User: The target is the bacterial immunity protein Imm1: MSHDARDAQYREIWVEGPQGQQLCALINGELGWLMYLREPGDAGMSSRNPDYDGPEAASIDYLLENGQRDEYPASWALPVATLQRAIDAFRADGLPPAFVLWHRDD

My starting antibody Fv is: VH: QVQLVQSGAEVKKPGASVKVSCKASGYGLTVGGFHWVRQAPGQGLEWMGRIVLSDGDTKYAPRLQDRVTMTRDTSTSTVYMELSSLRSEDTAVYYCARFQHLLFFFYWGQGTTVTVSS VL: DVVMTQSPLSLPVTLGQPASISCKSSQSLLYYYWLILLHWFQQRPGQSPRRLIYKASYRYSGVPDRFSGSGSGTDFTLKISRVEAEDVGVYYCMQTLQEQFTFGQGTRLEIK

Predicted structure:
């Protein structure tokens, strides 16, 4: 299996906000998942997809830059276009974008 | 929610192999690896390696890589750890564990005692 | 390889008194700016390890508030503000920055 093929499928994006906040996007193909951190050591908030209409037990895997794999429910994943909108909004003010449904992970 | 149920205790002779199973059930099946960790009597915890259920990708601890093999059966959501050329030093409780790397959910199986004696 | 070093390895404590356990890593456990990939587990006699603290300072659900974690970079501390009899066991720190996950040697907490 080529590392390049896996790199094209999977992306890990970290964006720093104006006051040091962090937004992480994990992407698998056309879908992805968001995590928002307010401060160092924050448990964070993660995205949910209220429009999800697939199987309840379905999951999507993600590959991290350190070679590790995570899996989250498919009901948490958003279209990549939505992730890009969230990234753009976050860059402007460092807030969790209001059009994303967030779950507190603490 | 998530349960990891391991196969029962084993008694083996030196030179044999052992294969321990770990069956996952519940929502949010683990990825980021099904990990295996062992603990010899009175000793600390030693990471042995992990296997990804979805594609079978493996990584093993270098100290064990010549003797450990991890496999999976996606139809039953089960992973296996096989340790070959057993020695008395391999006597331990063998744990499977699930870990989600960014959210840090960590679940342990109940453990499988493997005893290697002549 | 990330080496995890705990001290002390043996910790006798008078019931009701505080306890402190140190864990040091051979390299920073910071992933990106804010994820600290250092976790603590408690193992009571005869039991599987129990998750205790994640991200250096967050308690898992069901963990009493007398347990607290702190630290960053390479130096981490687990504290118990008032040791109870049920706290007897071995405590392990663990790093997940790199696969070959590594643990500290363990700290055996006993009531003296």
């Amino acid at each position: 299996m080529s590392h390049d093929a896996r790199d094209a499928q999977y992306r890990e994006i970290w964006v720093e906000g104006p006051q040091g906040q962090q937004l992480c996007a994990l992407i698998n193909g056309e879908l992805g998942w968001l995590m928002y951190l307010r401060e160092p050591g924050d448990a964070g908030m993660s995205s949910r997809n209220p429009d999800y209409d697939g199987p309840e037990a379905a999951s999507i895997d993600y590959l991290l830059e350190n070679g590790q794999r995570d899996e989250y429910p498919a009901s948490w994943a958003l279209p990549v276009a939505t992730l890009q909108r969230a990234i753009d909004a976050f860059r402007a003010d460092g807030l969790p974008p209001a059009f994303v449904l967030w779950h507190r992970d603490d | 929610q998530v349960q990891l149920v391991q196969s029962g205790a084993e008694v083996k002779k030196p030179g044999a192999s052992v294969k321990v199973s770990c069956k996952a059930s519940g929502y949010g099946l683990t990825v980021g690896g099904f990990h295996w960790v062992r603990q010899a009597p009175g000793q600390g915890l030693e990471w042995m390696g992990r296997i990804v259920l979805s594609d079978g990708d493996t990584k093993y601890a270098p100290r064990l890589q010549d003797r450990v093999t991890m496999t999976r059966d996606t139809s039953t959501s089960t992973v296996y750890m096989e340790l070959s050329s057993l020695r008395s030093e391999d006597t331990a409780v063998y744990y499977c564990a699930r870990f989600q790397h960014l959210l840090f959910f960590f679940y342990w199986g109940q453990g499988t005692t493997v005893t290697v004696s002549s | 390889d990330v080496v995890m070093t705990q001290s002390p390895l043996s910790l006798p404590v008078t019931l009701g008194q505080p306890a402190s356990i140190s864990c040091k890593s051979s390299q920073s456990l910071l992933y990106y700016y804010w994820l600290i990939l250092l976790h603590w587990f408690q193992q009571r006699p005869g039991q599987s390890p129990r998750r205790l603290i994640y991200k250096a300072s967050y308690r898992y659900s069901g963990v009493p508030d007398r347990f607290s974690g702190s630290g960053s970079g390479t130096d981490f501390t687990l504290k118990i503000s008032r040791v109870e009899a049920e706290d007897v066991g071995v405590y392990y720190c663990m790093q997940t920055l790199q696969e070959q996950f590594t643990f500290g040697q363990g700290t055996r907490l006993e009531i003296k």

Where does it sit?

Expert: Across Imm1's strands and neighbouring loops. VH CDR3 meets a hydrophobic patch around target Trp33, Met35 and Tyr72, while VL CDR1 covers target Trp14, near Glu12 and Glu65. Structures and outcomes here are all computed, not measured. Numbering is sequential along each chain; binder residues carry VH or VL, and the rest are Imm1's.

User: Would I regret ordering valine in place of VH Leu102 with tyrosine in place of VH Leu103?

Expert: Probably; predicted binding worsens. Valine no longer reaches Leu26, and tyrosine gives up Trp33 while hydrogen-bonding to Asp105. The leucines seem to fit this hydrophobic patch better.

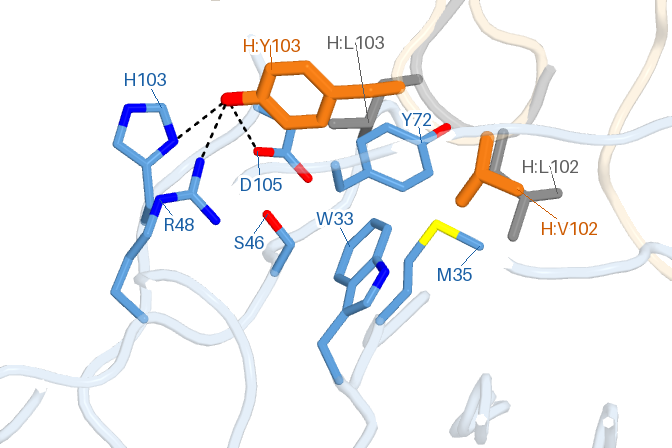
VH Leu102 and Leu103 (gray) become valine and tyrosine (orange) beside target Trp33, Met35 and Asp105 (blue). Each close-up shows one of several predicted models, with close polar atoms joined by dashes; the discussion ignores those that don't recur across predictions.

User: My colleague expects poorer binding with threonine, valine and methionine in place of VL Tyr31, Trp34 and Leu97. Is that so?

Expert: Yes, the prediction agrees. Threonine loses Glu12 and Asn66, valine keeps only Gln22 and Pro40 from tryptophan's broad footprint, and methionine loses backbone hydrogen bonds to Asn66 and Gln68. The pose also shifts, and no single substitution can be blamed.

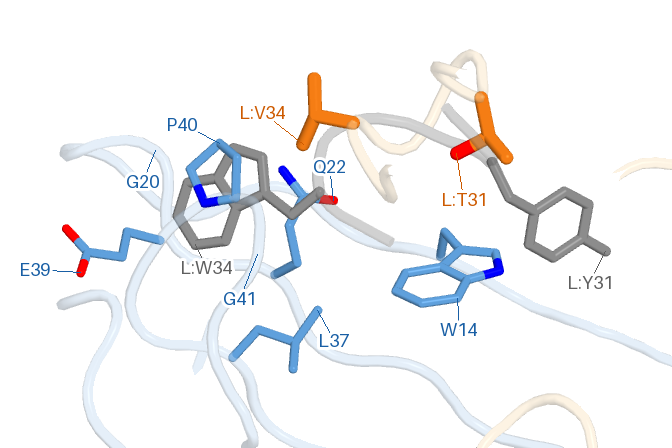
VL Val34 and Thr31, with target Trp14, Gln22 and Pro40.

User: Do asparagine in place of VL Tyr31 and glutamine in place of VL Tyr58 enhance affinity?

Expert: No, predicted affinity is diminished. Asparagine loses Glu12 and Asn66, while glutamine only grazes the loop where tyrosine hydrogen-bonds to Gly41.

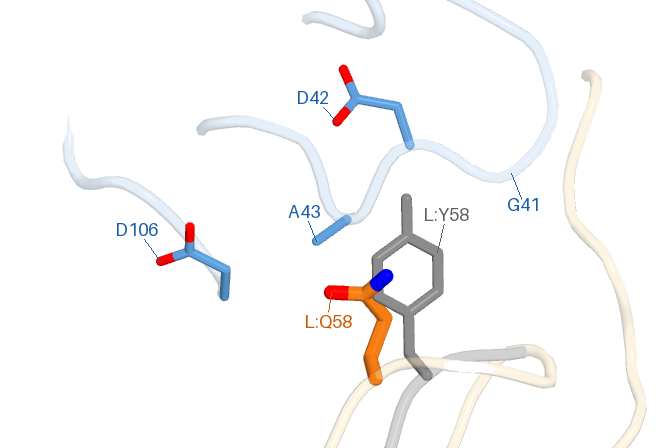
Glutamine in place of VL Tyr58, by target Gly41, Asp42 and Ala43.

User: Does lysine in place of VH Leu29 make the association less stable?

Expert: No, modelled stability is about the same. Leucine merely brushes Ser59 and Glu71, and lysine finds no lasting partner. The starting design remains the parent.

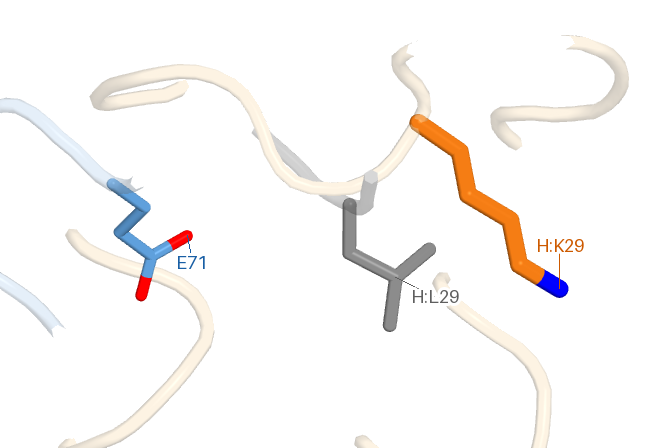
Lysine in place of VH Leu29, with target Glu71.

User: Does phenylalanine in place of VL Tyr33 improve or worsen binding?

Expert: It improves predicted binding, and this mutant becomes the parent. The ring keeps Gln22 and trades Glu16 for Trp14, plausibly a better neighbour for a nonpolar side chain.

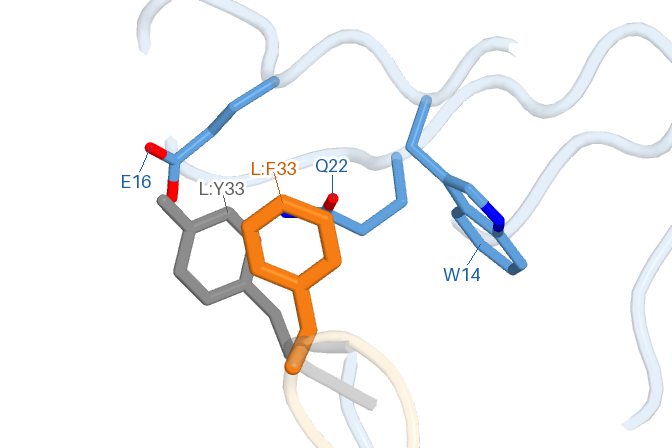
Phenylalanine in place of VL Tyr33, by target Trp14, Glu16 and Gln22.

User: Would I regret tyrosine in place of VH Val31 with alanine in place of VL Phe33?

Expert: Not really; predicted binding is unchanged, so the parent stays. Tyrosine keeps Asp61 and Glu71 but loses Ser59 and Ile60. Alanine still touches Trp14 and Gln22, so a ring may be dispensable there.

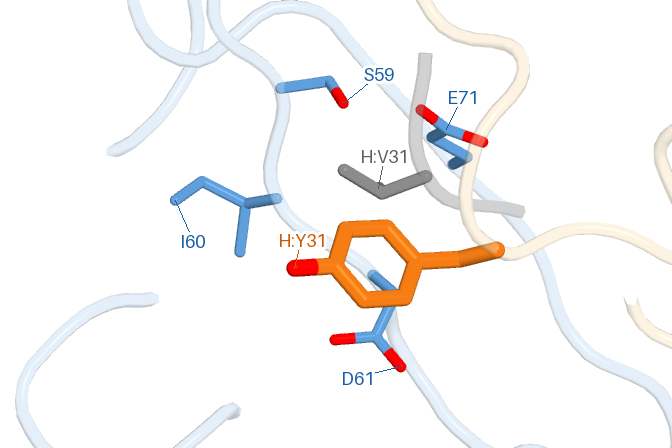
Tyrosine in place of VH Val31, by target Asp61 and Glu71.

User: Is my colleague right that alanine and phenylalanine in place of VH Gln100 and His101, plus lysine in place of VL Tyr32, weaken binding?

Expert: No, predicted binding is stronger, and all three carry forward. Alanine stays against Tyr72 and phenylalanine against Leu64 and Gln68, each giving up a side-chain hydrogen bond. Lysine keeps Trp14 and turns a hydrogen bond with Glu65 into a salt bridge. That suits an acidic patch, though the credit cannot be divided.

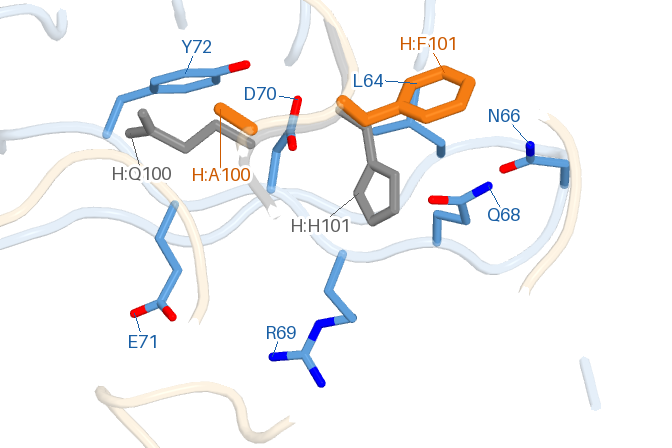
VH Phe101 and Ala100, by target Leu64, Gln68 and Tyr72.

User: Does glutamine in place of VL Leu35 enhance affinity?

Expert: No, predicted affinity is comparable, and the parent stays. Glutamine keeps Trp14 and loses Leu37, apparently a minor contact.

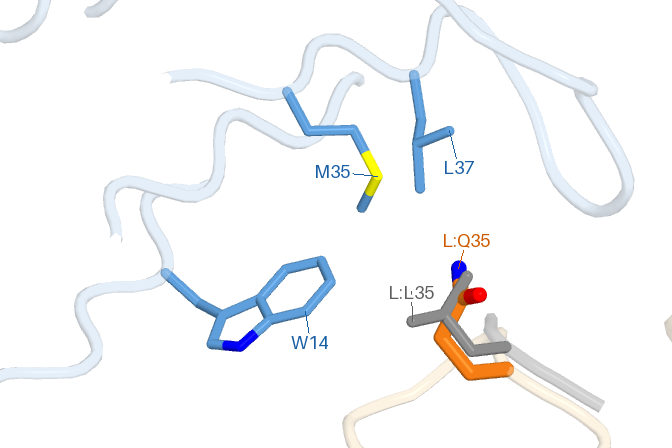
Glutamine in place of VL Leu35, by target Trp14, Met35 and Leu37.

User: Does phenylalanine in place of VH Thr30 destabilize the complex?

Expert: No, computed stability is similar, so threonine stays. The ring keeps Ala57 and exchanges Pro73 for Ser59, seemingly an even trade.

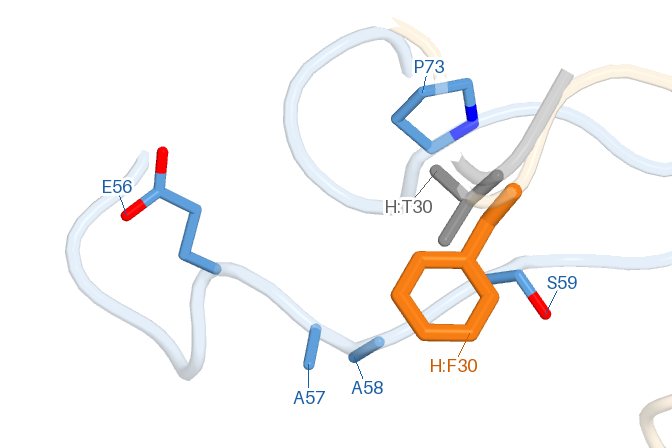
Phenylalanine in place of VH Thr30, by target Ala57, Ser59 and Pro73.

User: Is binding better or worse with histidine in place of VH Phe101, plus glycine and valine in place of VL Trp34 and Tyr58?

Expert: Neither; the prediction looks neutral, and the parent stays. Histidine regains its hydrogen bond to Gln68, glycine sheds nearly all of tryptophan's packing, and valine touches only Gly41. The contacts don't explain why losing so much costs so little.

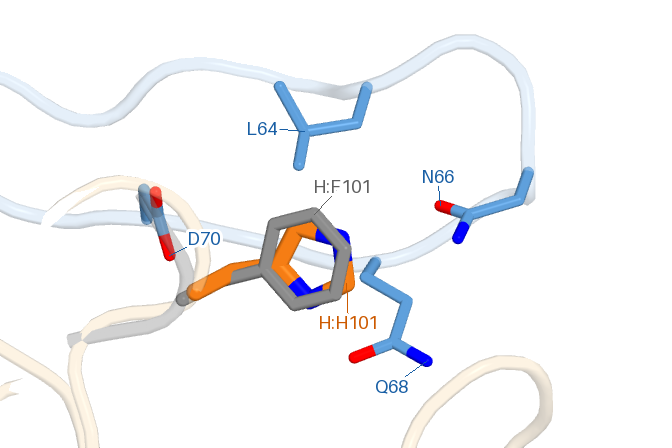
Histidine in place of VH Phe101, by target Leu64, Gln68 and Asp70.

User: Would I regret tyrosines in place of VH Thr30 and Ser54, with leucine in place of VL Tyr31?

Expert: Probably; modelled binding gets worse. VH Tyr30 loses Pro73, and VH Tyr54 trades a side-chain hydrogen bond to Glu71 for contact with Ile60 and Asp61. Leucine loses Glu12 and Asn66, a loss shared with earlier weaker mutants.

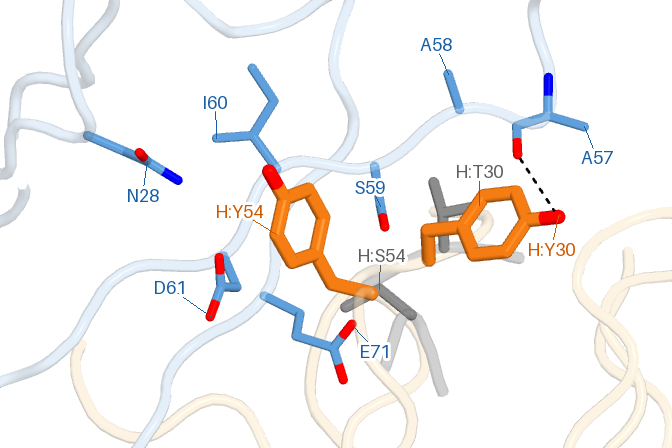
VH Tyr30 and Tyr54, by target Ala57, Asp61 and Glu71.

User: My colleague thinks aspartate in place of VH Gly33 with arginine in place of VH Leu53 binds more poorly. Your opinion?

Expert: It is predicted to bind more strongly, and becomes the parent. Local contacts don't explain this: aspartate sits near the like-charged Glu71, and arginine only skims Ala57, Ser59 and Glu71. Changes elsewhere may help, as VH Leu103 gains a backbone hydrogen bond to Tyr72.

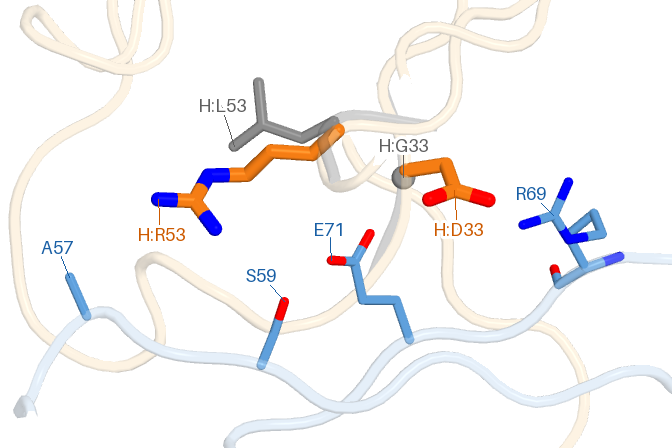
VH Arg53 and Asp33, by target Ala57, Ser59 and Glu71.

User: Does lysine in place of VL Tyr31 enhance affinity?

Expert: No, expected affinity falls. Lysine forms salt bridges with Glu12 and Glu65 but loses the ring's packing against Glu12 and Asn66, and VL Leu97 loses its backbone hydrogen bond to Gln68. Shape seems to matter more than charge here.

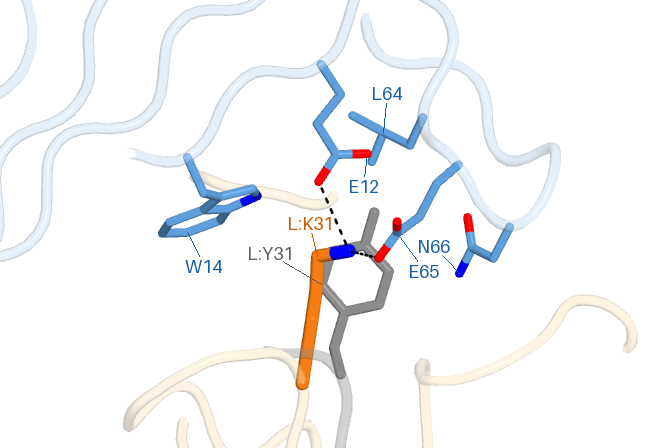
Lysine in place of VL Tyr31, by target Glu12, Glu65 and Asn66.

User: Do arginine in place of VH Thr30 and phenylalanine in place of VL Tyr58 loosen the association?

Expert: No, predicted stability is much the same, and neither is kept. Arginine touches Ala57 and Pro73 as threonine does. Phenylalanine loses the hydrogen bond to Gly41 but adds contact with Asp42 and Ala43.

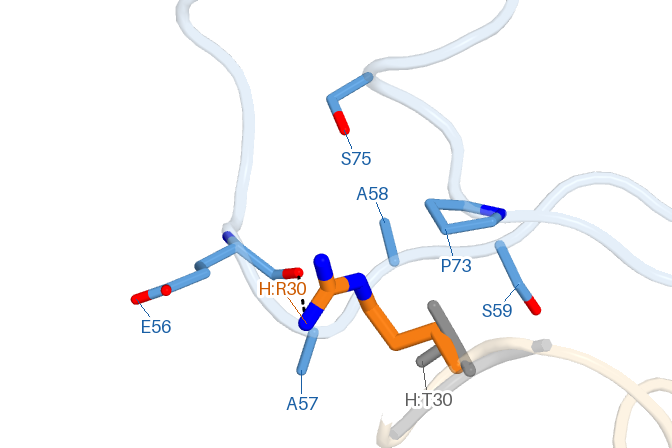
Arginine in place of VH Thr30, by target Ala57 and Pro73.

User: Does arginine in place of VL Tyr31 help or hurt?

Expert: It hurts predicted binding. Arginine pairs with Glu12, but tyrosine's packing disappears, as does the bond from VL Leu97 to Gln68. Again, a salt bridge appears not to replace the ring.

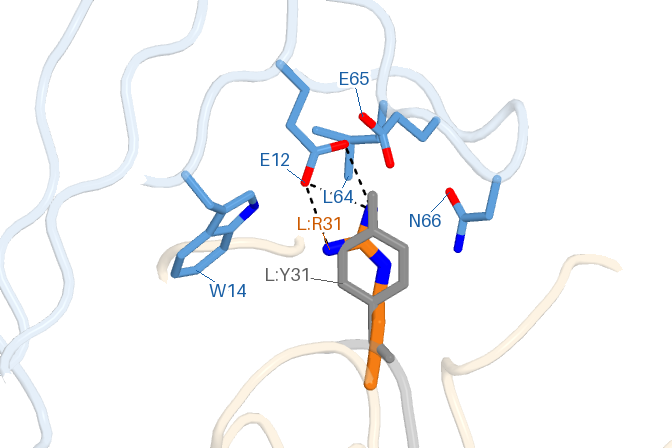
Arginine in place of VL Tyr31, by target Glu12 and Asn66.

User: Would I regret tyrosine in place of VH Arg53 with tryptophan in place of VH Leu103?

Expert: Very probably; predicted binding is far worse. Tyrosine gains a backbone hydrogen bond to Glu71, and tryptophan keeps leucine's partners while hydrogen-bonding to Asp105, so the contacts leave the drop unexplained. Crowding among Trp33, Tyr72 and Trp76 is one possibility.

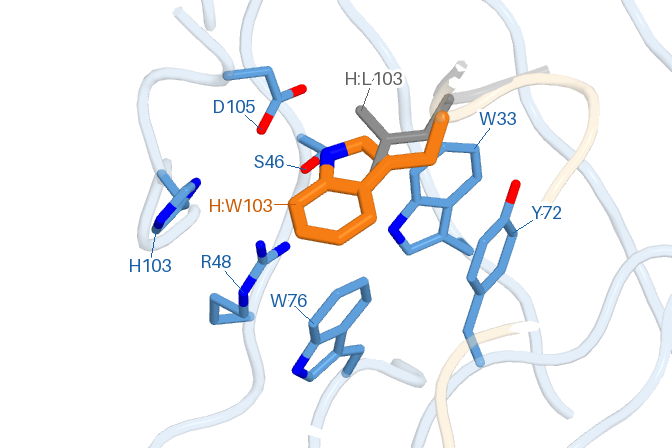
Tryptophan in place of VH Leu103, by target Trp33, Tyr72, Trp76 and Asp105.

User: Is my colleague right to expect weaker binding from serine in place of VH Phe104 with isoleucine in place of VL Tyr58?

Expert: No, computed binding is stronger, and both are kept. Neither residue at VH 104 steadily touches Imm1. Isoleucine rests on Gly41 and Ala43 without tyrosine's hydrogen bond. The gain may be indirect: VH Arg53 now hydrogen-bonds to the Ala57 backbone, and VL Tyr31 reaches Leu64.

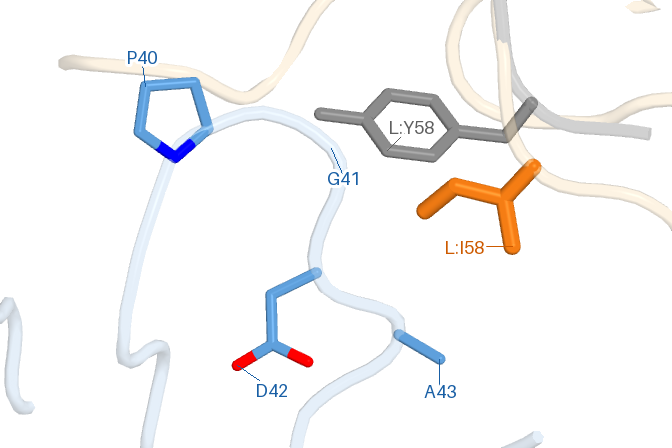
Isoleucine in place of VL Tyr58, by target Gly41 and Ala43.

User: Which design is best overall?

Expert: That mutant, predicted to bind far better than the starting design: VH: QVQLVQSGAEVKKPGASVKVSCKASGYGLTVGDFHWVRQAPGQGLEWMGRIVRSDGDTKYAPRLQDRVTMTRDTSTSTVYMELSSLRSEDTAVYYCARFAFLLSFFYWGQGTTVTVSS VL: DVVMTQSPLSLPVTLGQPASISCKSSQSLLYKFWLILLHWFQQRPGQSPRRLIYKASIRYSGVPDRFSGSGSGTDFTLKISRVEAEDVGVYYCMQTLQEQFTFGQGTRLEIK

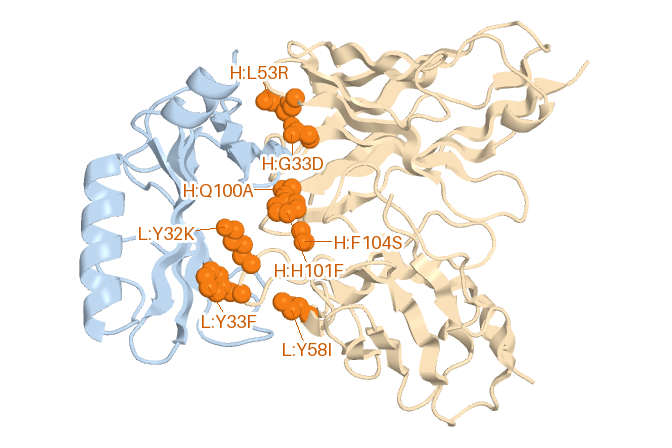
The final complex, with Imm1 pale blue, the binder pale orange and substituted side chains as orange spheres.

User: What does Imm1 want from a binder?

Expert: The predictions favor leucines at VH 102 and 103 on the hydrophobic patch around Trp33, with backbone hydrogen bonds to Asp70 and Tyr72. They also favor tyrosine at VL 31, which both packs and hydrogen-bonds at Glu12, and phenylalanine over tyrosine at VL 33, beside Trp14.

Other gains come in groups, so individual credit is uncertain. They include VL Lys32 facing Glu65 with nonpolar VH Ala100 and Phe101; VH Asp33 with VH Arg53, which ends up paired with Glu71; and VL Ile58 with VH Ser104. VH 29, VH 30 and VL 35 look tolerant.

The predictions argue against replacing VL Tyr31, even with a positive charge that complements its acidic neighbours. Less certainly, since these substitutions never appear alone, they disfavor shortening VH Leu102 or putting a large aromatic at VH 103.